# A minibinder for a PH domain-containing protein from Chitinophaga

Target sequence: MADNTNEKLDALQKKFDRLFELARRTRGLQREYFKYRASSDLEKAKQWEKSLDAFINEEQKSRESKQKELF

Starting minibinder: SAVEAIRALAEGASPDVRRMAERTVRALESGSIDTLLSMAEELMEFVMANDFSDDELDLLQLMSRALLRSLREQVAKEKRAAQ

The two are predicted to dock like this:
């Protein structure tokens, strides 16, 4: 029988990998913008920053629902 | 080993990252699923709340991978013990 605990650990690993990708992409494009002043790098950095913010917001909502019974 | 790599890379990191690395090593050495999960949750919060250099991100990602590998090993060990 397949075990969903391993699926939960895989999902956690993917969440970490996505977070690190978002952090690296945002910082990398910001550095390219400051170095070359290309407006396309700034726009890409803003899009990656939005994705990072969305990831953080979703994770915060998940943690708030875990505190449901006391508040 | 992952613990040796984490300690070596932590020497060049900020004090906050070094402290997280030491806590991660203690969790890895604990062999406790609850401790490992708690540390992974704290690590994710730390990464979300702060900005890091590329070298620090490499270290933090190594820490996340080590925690998950240890978790998989402990879960597999408990499943064998339950059979």
């Amino acid at each position: 029988m397949a075990d969903n605990t391993n699926e939960k650990l895989d999902a956690l690993q993917k969440k970490f990998d996505r977070l690190f990708e978002l952090a690296r992409r945002t910082r990398g494009l910001q550095r390219e913008y400051f170095k070359y002043r290309a407006s396309s790098d700034l726009e890409k950095a803003k899009q990656w920053e939005k994705s990072l913010d969305a990831f953080i917001n979703e994770e915060q909502k998940s943690r708030e629902s875990k505190q449901k019974e006391l508040f | 080993s992952a613990v040796e790599a984490i300690r070596a890379l932590a020497e060049g990191a900020s004090p906050d990252v070094r402290r997280m690395a030491e806590r991660t090593v203690r969790a890895l050495e604990s062999g406790s699923i609850d401790t490992l999960l708690s540390m992974a949750e704290e690590l994710m919060e730390f990464v979300m709340a702060n900005d890091f250099s590329d070298d620090e991100l490499d270290l933090l990602q190594l820490m996340s991978r080590a925690l998950l590998r240890s978790l998989r090993e402990q879960v597999a060990k408990e499943k064998r013990a339950a059979q």

Every structure here, and every rise or fall in binding, is a computational prediction that no measurement has confirmed.

## The two contact helices and the loop between them

We begin with Met44→Leu/Asp54→Glu/Leu68→Met in the binder, which is predicted to be harmless, with binding about the same. Leu44, in helix 3, keeps the methionine's contacts with the target's Lys15, Phe16 and Glu59 and adds Leu19. In helix 4, Met68 covers the same patch as the leucine, while the acid at 54 switches from the target's Arg31 to Arg24. The binder's Arg65 loses its salt bridge to Asp17. We keep the starting design as the parent sequence.

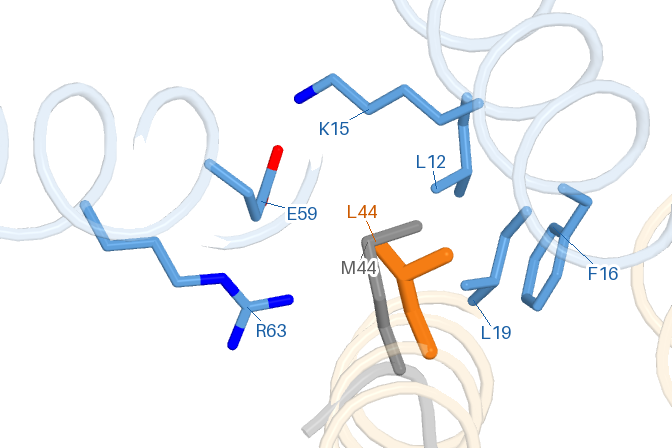
Met44→Leu near the target's Lys15, Phe16, Leu19 and Glu59, with the old side chain in gray, the new one in orange and target residues in blue. Here and below, any dashes link polar atoms that lie close in one sampled model; some don't hold up in repeat predictions, and the text doesn't count them.

Next comes Asp51→Thr/Phe52→Lys/Leu60→Phe, and computed binding goes up. In the loop, position 51 trades a salt bridge with the target's Arg27 for contact with Ala23. Position 52, previously without a steady partner, now hydrogen-bonds to that arginine through the backbone. Phe60 meets the target's Phe20 as leucine did, but offers a broader, aromatic surface. We cannot divide the credit among these substitutions, and all three enter the parent sequence.

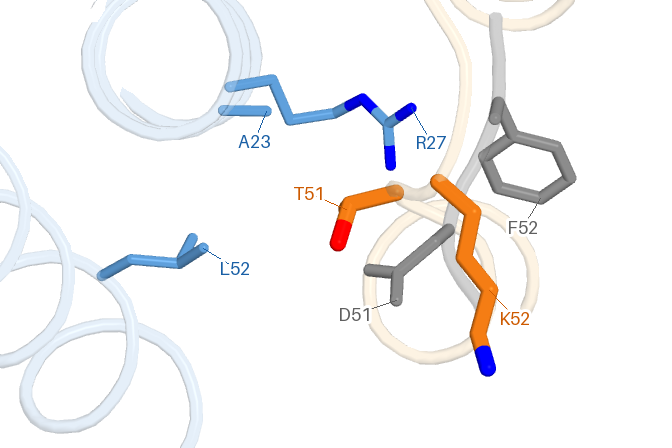
Asp51→Thr and Phe52→Lys beside the target's Ala23, Arg27 and Leu52.

Lys52→Leu/Phe60→Glu/Leu68→Asn is expected to be a weaker binder. The backbone bond from 52 survives, but Glu60 puts a charge against the target's Phe20. Asn68 gives up contact with the target's Leu12 and hydrogen-bonds to the backbone of its Leu9. Polar groups are costly to strip of water, so placing them on these greasy surfaces may explain the loss.

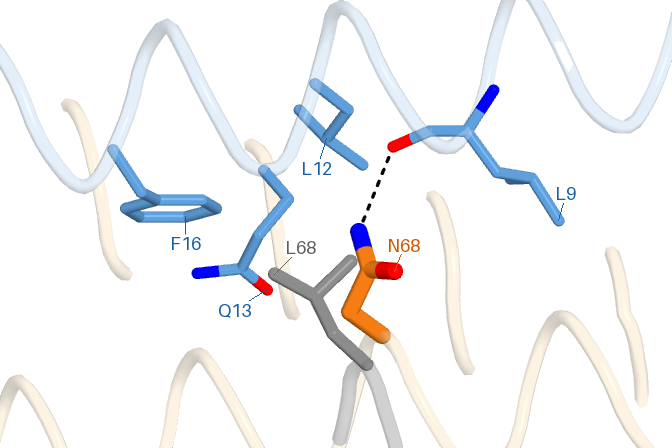
Leu68→Asn facing the target's Leu9, Leu12, Gln13 and Phe16.

With Glu45→Phe/Lys52→Phe/Phe60→Val, computed binding goes down. Phe45 still lies against the target's Arg63 but cannot form the glutamate's salt bridge. Val60 reaches Phe20 with a much smaller side chain, and position 52 again keeps its backbone bond. Either the lost charge pair or the reduced bulk could be responsible.

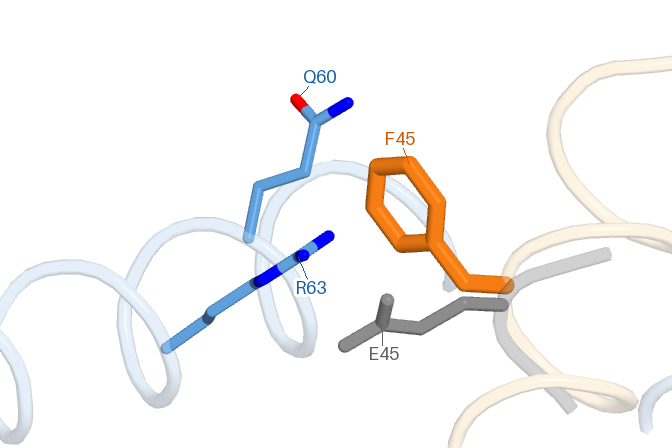
Glu45→Phe next to the target's Gln60 and Arg63.

Thr51→Leu/Ser53→Leu/Asp54→Phe leaves computed binding about where it was. Leu51 moves from the target's Ala23 to its Leu52 and Ile56, and Leu53 finds no steady partner. Phe54 gives up the salt bridge with Arg31 and rests against Ala23 and Arg27. Perhaps new nonpolar contact offsets the lost charge pair. The parent sequence stays as it is.

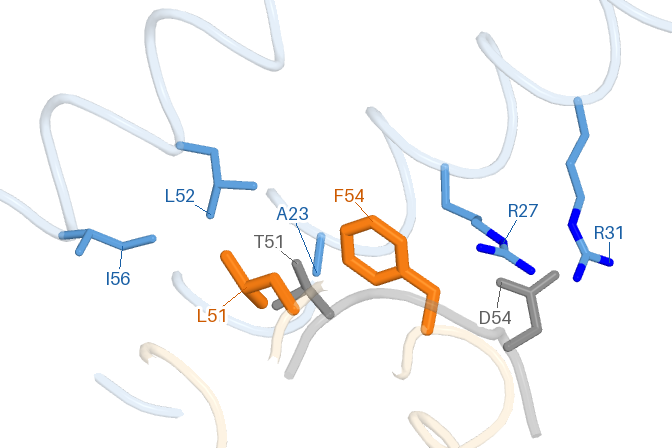
Thr51→Leu and Asp54→Phe among the target's Ala23, Arg27, Arg31, Leu52 and Ile56.

Now we apply Met44→Leu/Asp54→Glu/Leu68→Met to the current parent sequence, and this time it is predicted to be helpful. Leu44 simply keeps the contacts with the target's Lys15 and Phe16. The longer Glu54 holds the Arg31 salt bridge and also leans on Arg27, which gains a hydrogen bond from the binder's Thr51. Met68 spans the target's Leu9, Leu12, Gln13 and Phe16, where leucine had come to reach only Leu12 and Gln13. We carry all three forward, noting that the same substitutions can fare differently in a different background.

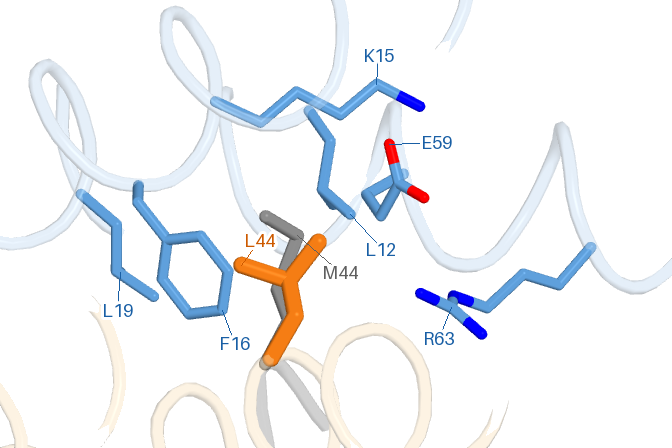
Met44→Leu beside the target's Lys15, Phe16, Leu19 and Glu59.

## Along the target's N-terminal stretch

The single substitution Ala40→Trp is predicted to be very harmful. Alanine only grazes the target's Leu12 and Phe16, whereas tryptophan presses against both and against Gln13. Meanwhile the binder's Met68 loses Leu12, and its Val47 shifts from Phe20 to Phe16. The big ring probably crowds a region that was already well fitted, so more contact at one position need not help the whole.

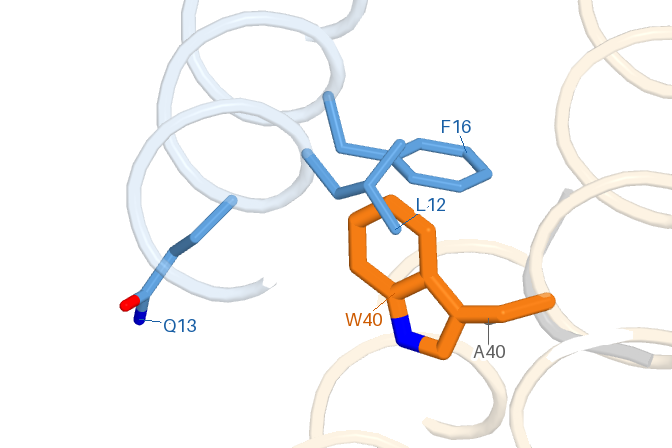
Ala40→Trp by the target's Leu12, Gln13 and Phe16.

Lys79→Glu is predicted to be harmless, with no clear gain. The lysine hardly reaches the target's Ala2 and Asn6, while glutamate touches the first and hydrogen-bonds to the second. Such an exposed bond competes with water, which may be why it counts for little. We do not keep it.

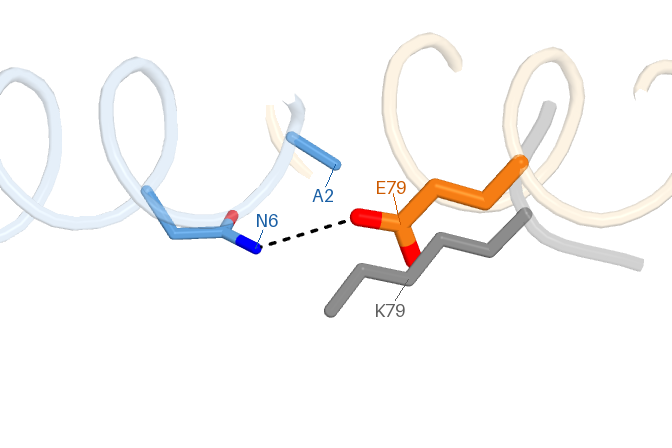
Lys79→Glu near the target's Ala2 and Asn6.

For Ala5→Arg/Arg72→Tyr/Lys79→Glu, computed binding again holds roughly level. Position 5 has no steady contact before or after. Tyr72 stays against the target's Leu9 and replaces the salt bridge to Asp10 with hydrogen bonds to that residue and the nearby backbone, possibly an even trade. Glu79 bonds to Asn6 but sits near the like charge of Asp3. The parent sequence is unchanged.

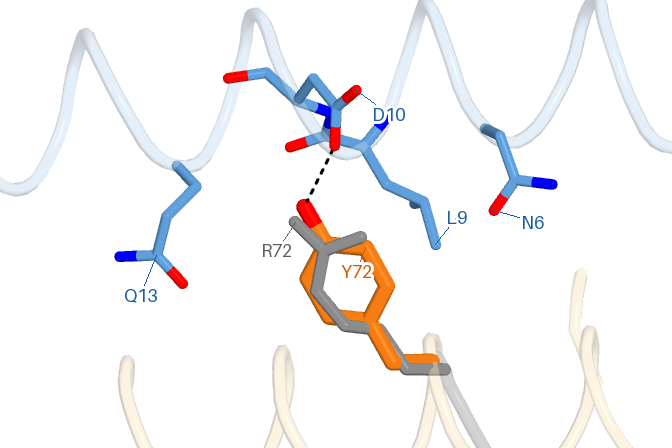
Arg72→Tyr facing the target's Asn6, Leu9, Asp10 and Gln13.

## The loop and the helices behind the interface

Thr51→Lys is expected to give a weaker binder. Threonine nestles against the target's Ala23 and Leu52 and hydrogen-bonds to Arg27. Lysine leaves those partners, touching Ile56 and forming salt bridges with Glu49 and Asp53, and the binder's Val47 slips off Phe20. The new charge pairs apparently do not repay the lost fit.

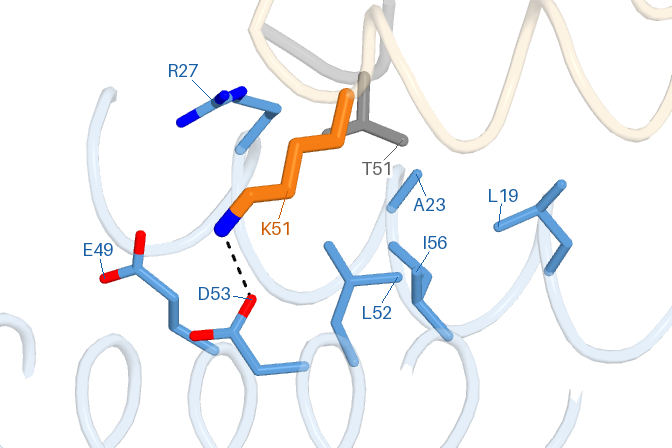
Thr51→Lys among the target's Ala23, Arg27, Glu49, Leu52, Asp53 and Ile56.

Computed binding also goes down with Glu29→Arg/Thr51→Ser/Arg72→Tyr. Position 29 makes no steady target contact either way, and Tyr72 repeats its earlier interactions. Ser51, lacking threonine's methyl group, retains the target's Leu52 but loses Ala23 and the bonds to Arg27. Since Tyr72 was tolerated before, serine is a plausible cause, although this mutant does not isolate it.

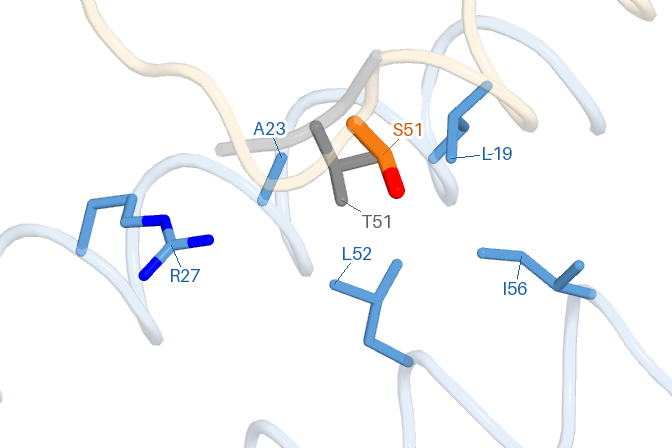
Thr51→Ser near the target's Ala23, Arg27 and Leu52.

Leu9→Glu, in the binder's helix 1, is expected to produce a stronger binder. Neither side chain has a steady target contact, and the only reported shift is that the binder's Leu57 lets go of Arg24, so contacts do not explain the gain. Extra negative charge might suit the target's arginines and lysines, but that is conjecture. Glu9 joins the parent sequence.

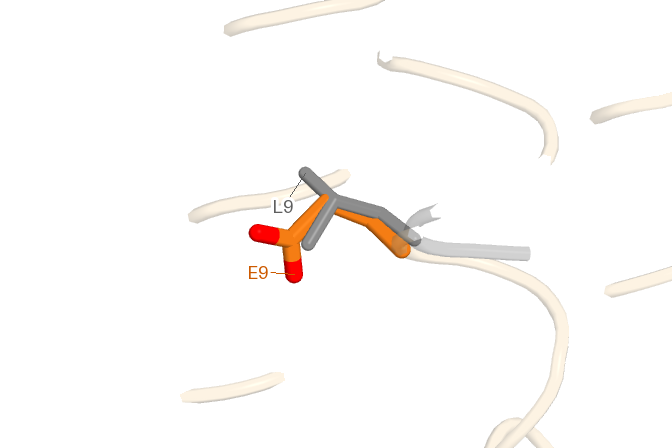
Leu9→Glu in the binder, with no target residue close enough to be drawn.

## The hydrophobic center and its charged rim

Leu43→Glu/Phe60→Val/Met68→Leu sends computed binding sharply down. Glu43 sets a charge against the target's Phe16, where leucine lay before. Val60 scarcely reaches Phe20, and the binder's Ser64 loses that ring too. Leu68 keeps the target's Gln13 and Phe16 but releases its Leu9 and Leu12. Each substitution plausibly erodes the hydrophobic center, though we cannot separate their effects.

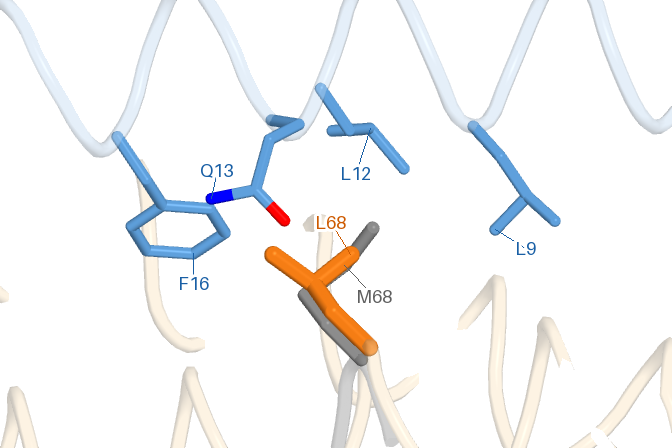
Met68→Leu opposite the target's Leu9, Leu12, Gln13 and Phe16.

The mutant Leu44→Glu/Glu54→Met/Leu57→Gln is expected to be a much weaker binder. Glu44 brings a charge beside the target's Phe16 and close to its acidic Glu59. It pairs with Arg63, but the binder's Glu41 loses that partner. Met54 gives up the Arg31 salt bridge, and Gln57 keeps Ala23 while losing Phe20. The salt bridge from the binder's Asp58 to Arg24 disappears too. Both the center and the rim seem to suffer.

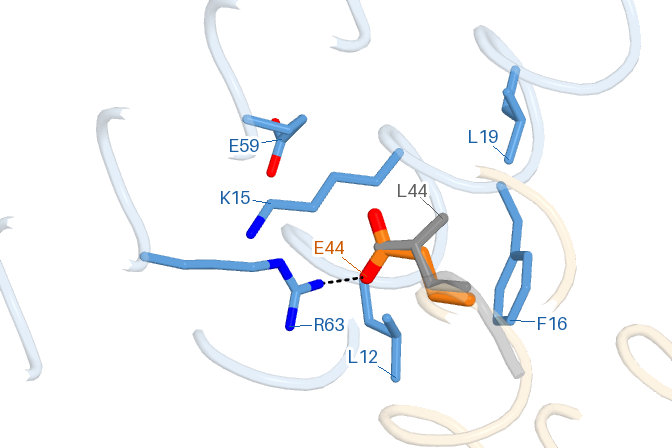
Leu44→Glu among the target's Lys15, Phe16, Glu59 and Arg63.

Ala40→Gln/Glu41→Arg/Met48→Lys is predicted to be severely harmful. The mutant cannot be placed reliably on the target, so we can reason only from the old contacts. Glu41 paired with the target's Arg63, which an arginine would repel. Met48 lay against Leu19, Ile56 and Glu59, a partly greasy site that may suit lysine poorly, and glutamine adds bulk where alanine was.

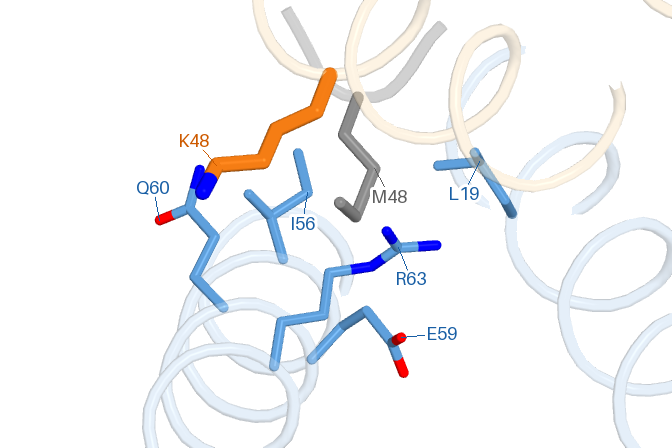
Met48→Lys, with the mutant laid onto the parent sequence's pose, near the target's Leu19, Ile56 and Glu59.

With Glu54→Met alone, computed binding goes down. Methionine still lies along the target's Arg27 and Arg31, but the salt bridge to Arg31 is gone. This suggests that the charge contributes here, although the earlier Phe54 mutant, with its altered loop, managed without it.

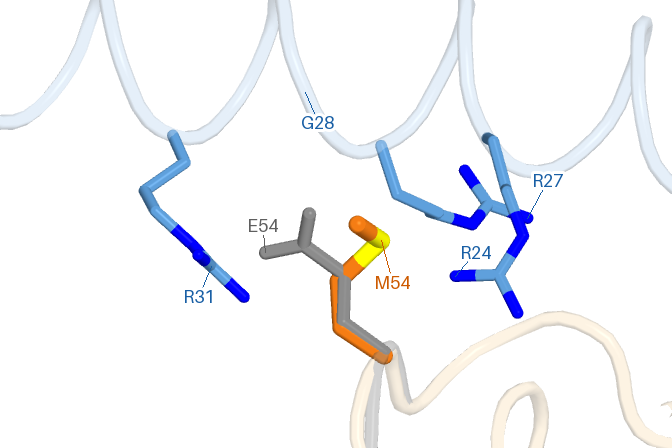
Glu54→Met beside the target's Arg24, Arg27 and Arg31.

Asp58→Tyr is predicted to be harmful. Aspartate forms a salt bridge with the target's Arg24, whereas tyrosine finds no steady partner, and the binder's Val47 loses Phe20. A charge pair seems to have been given up for nothing in return.

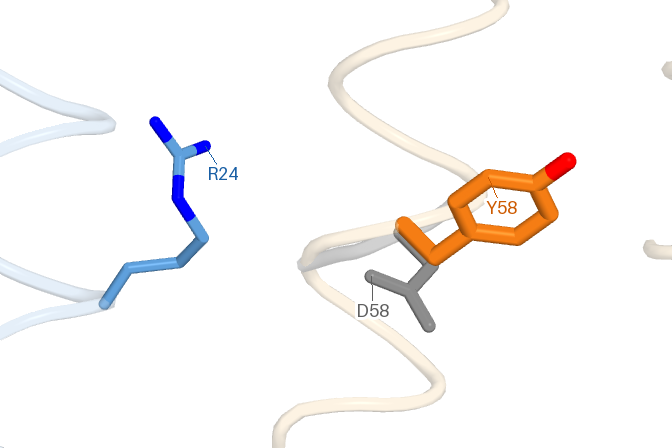
Asp58→Tyr near the target's Arg24.

## The whole interface

The best design is the parent sequence carrying Leu9→Glu/Met44→Leu/Asp51→Thr/Phe52→Lys/Asp54→Glu/Leu60→Phe/Leu68→Met. It is expected to be a much stronger binder than the starting design, and its interface is modelled with confidence.

Its sequence is: SAVEAIRAEAEGASPDVRRMAERTVRALESGSIDTLLSMAEELLEFVMANTKSEDELDLFQLMSRALMRSLREQVAKEKRAAQ

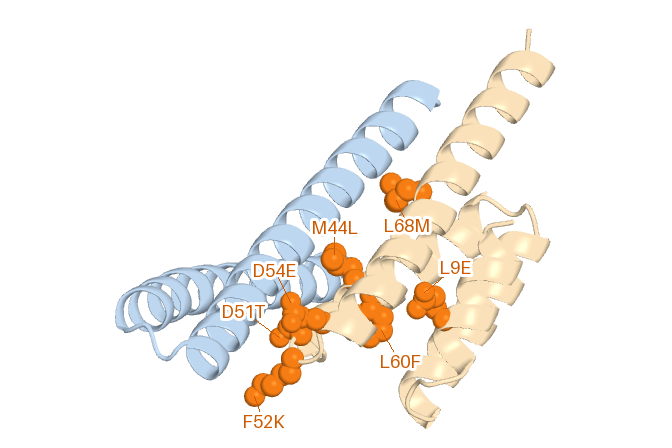
The final complex, with the target in pale blue, the binder in pale orange and side chains that differ from the start as orange spheres.

So what does this target want? The predictions favor nonpolar cover for its Leu9, Leu12, Phe16, Leu19 and Phe20. The binder supplies this with Leu43, Leu44, Val47 and Met48 in helix 3, and Leu57, Phe60, Met68 and Leu71 in helix 4. A large ring at 60 and a flexible methionine at 68 appear to fit well, though both were tested only alongside other substitutions.

Around that center, the predictions favor acids facing the target's arginines: Glu41 and Glu45 for Arg63, Glu54 for Arg31, and Asp58 for Arg24. The evidence is most direct at 54 and 58. In the loop, Thr51 combines a snug nonpolar contact with hydrogen bonding to Arg27, while position 52 appears less particular. Glu9 is favored for reasons the contacts leave open.

The predictions argue against bulk at binder position 40, lysine at 51, shrinking the side chain at 60, and placing charged or polar groups in the hydrophobic center. New hydrogen bonds at the edge, from 72 or 79, bring no clear predicted benefit.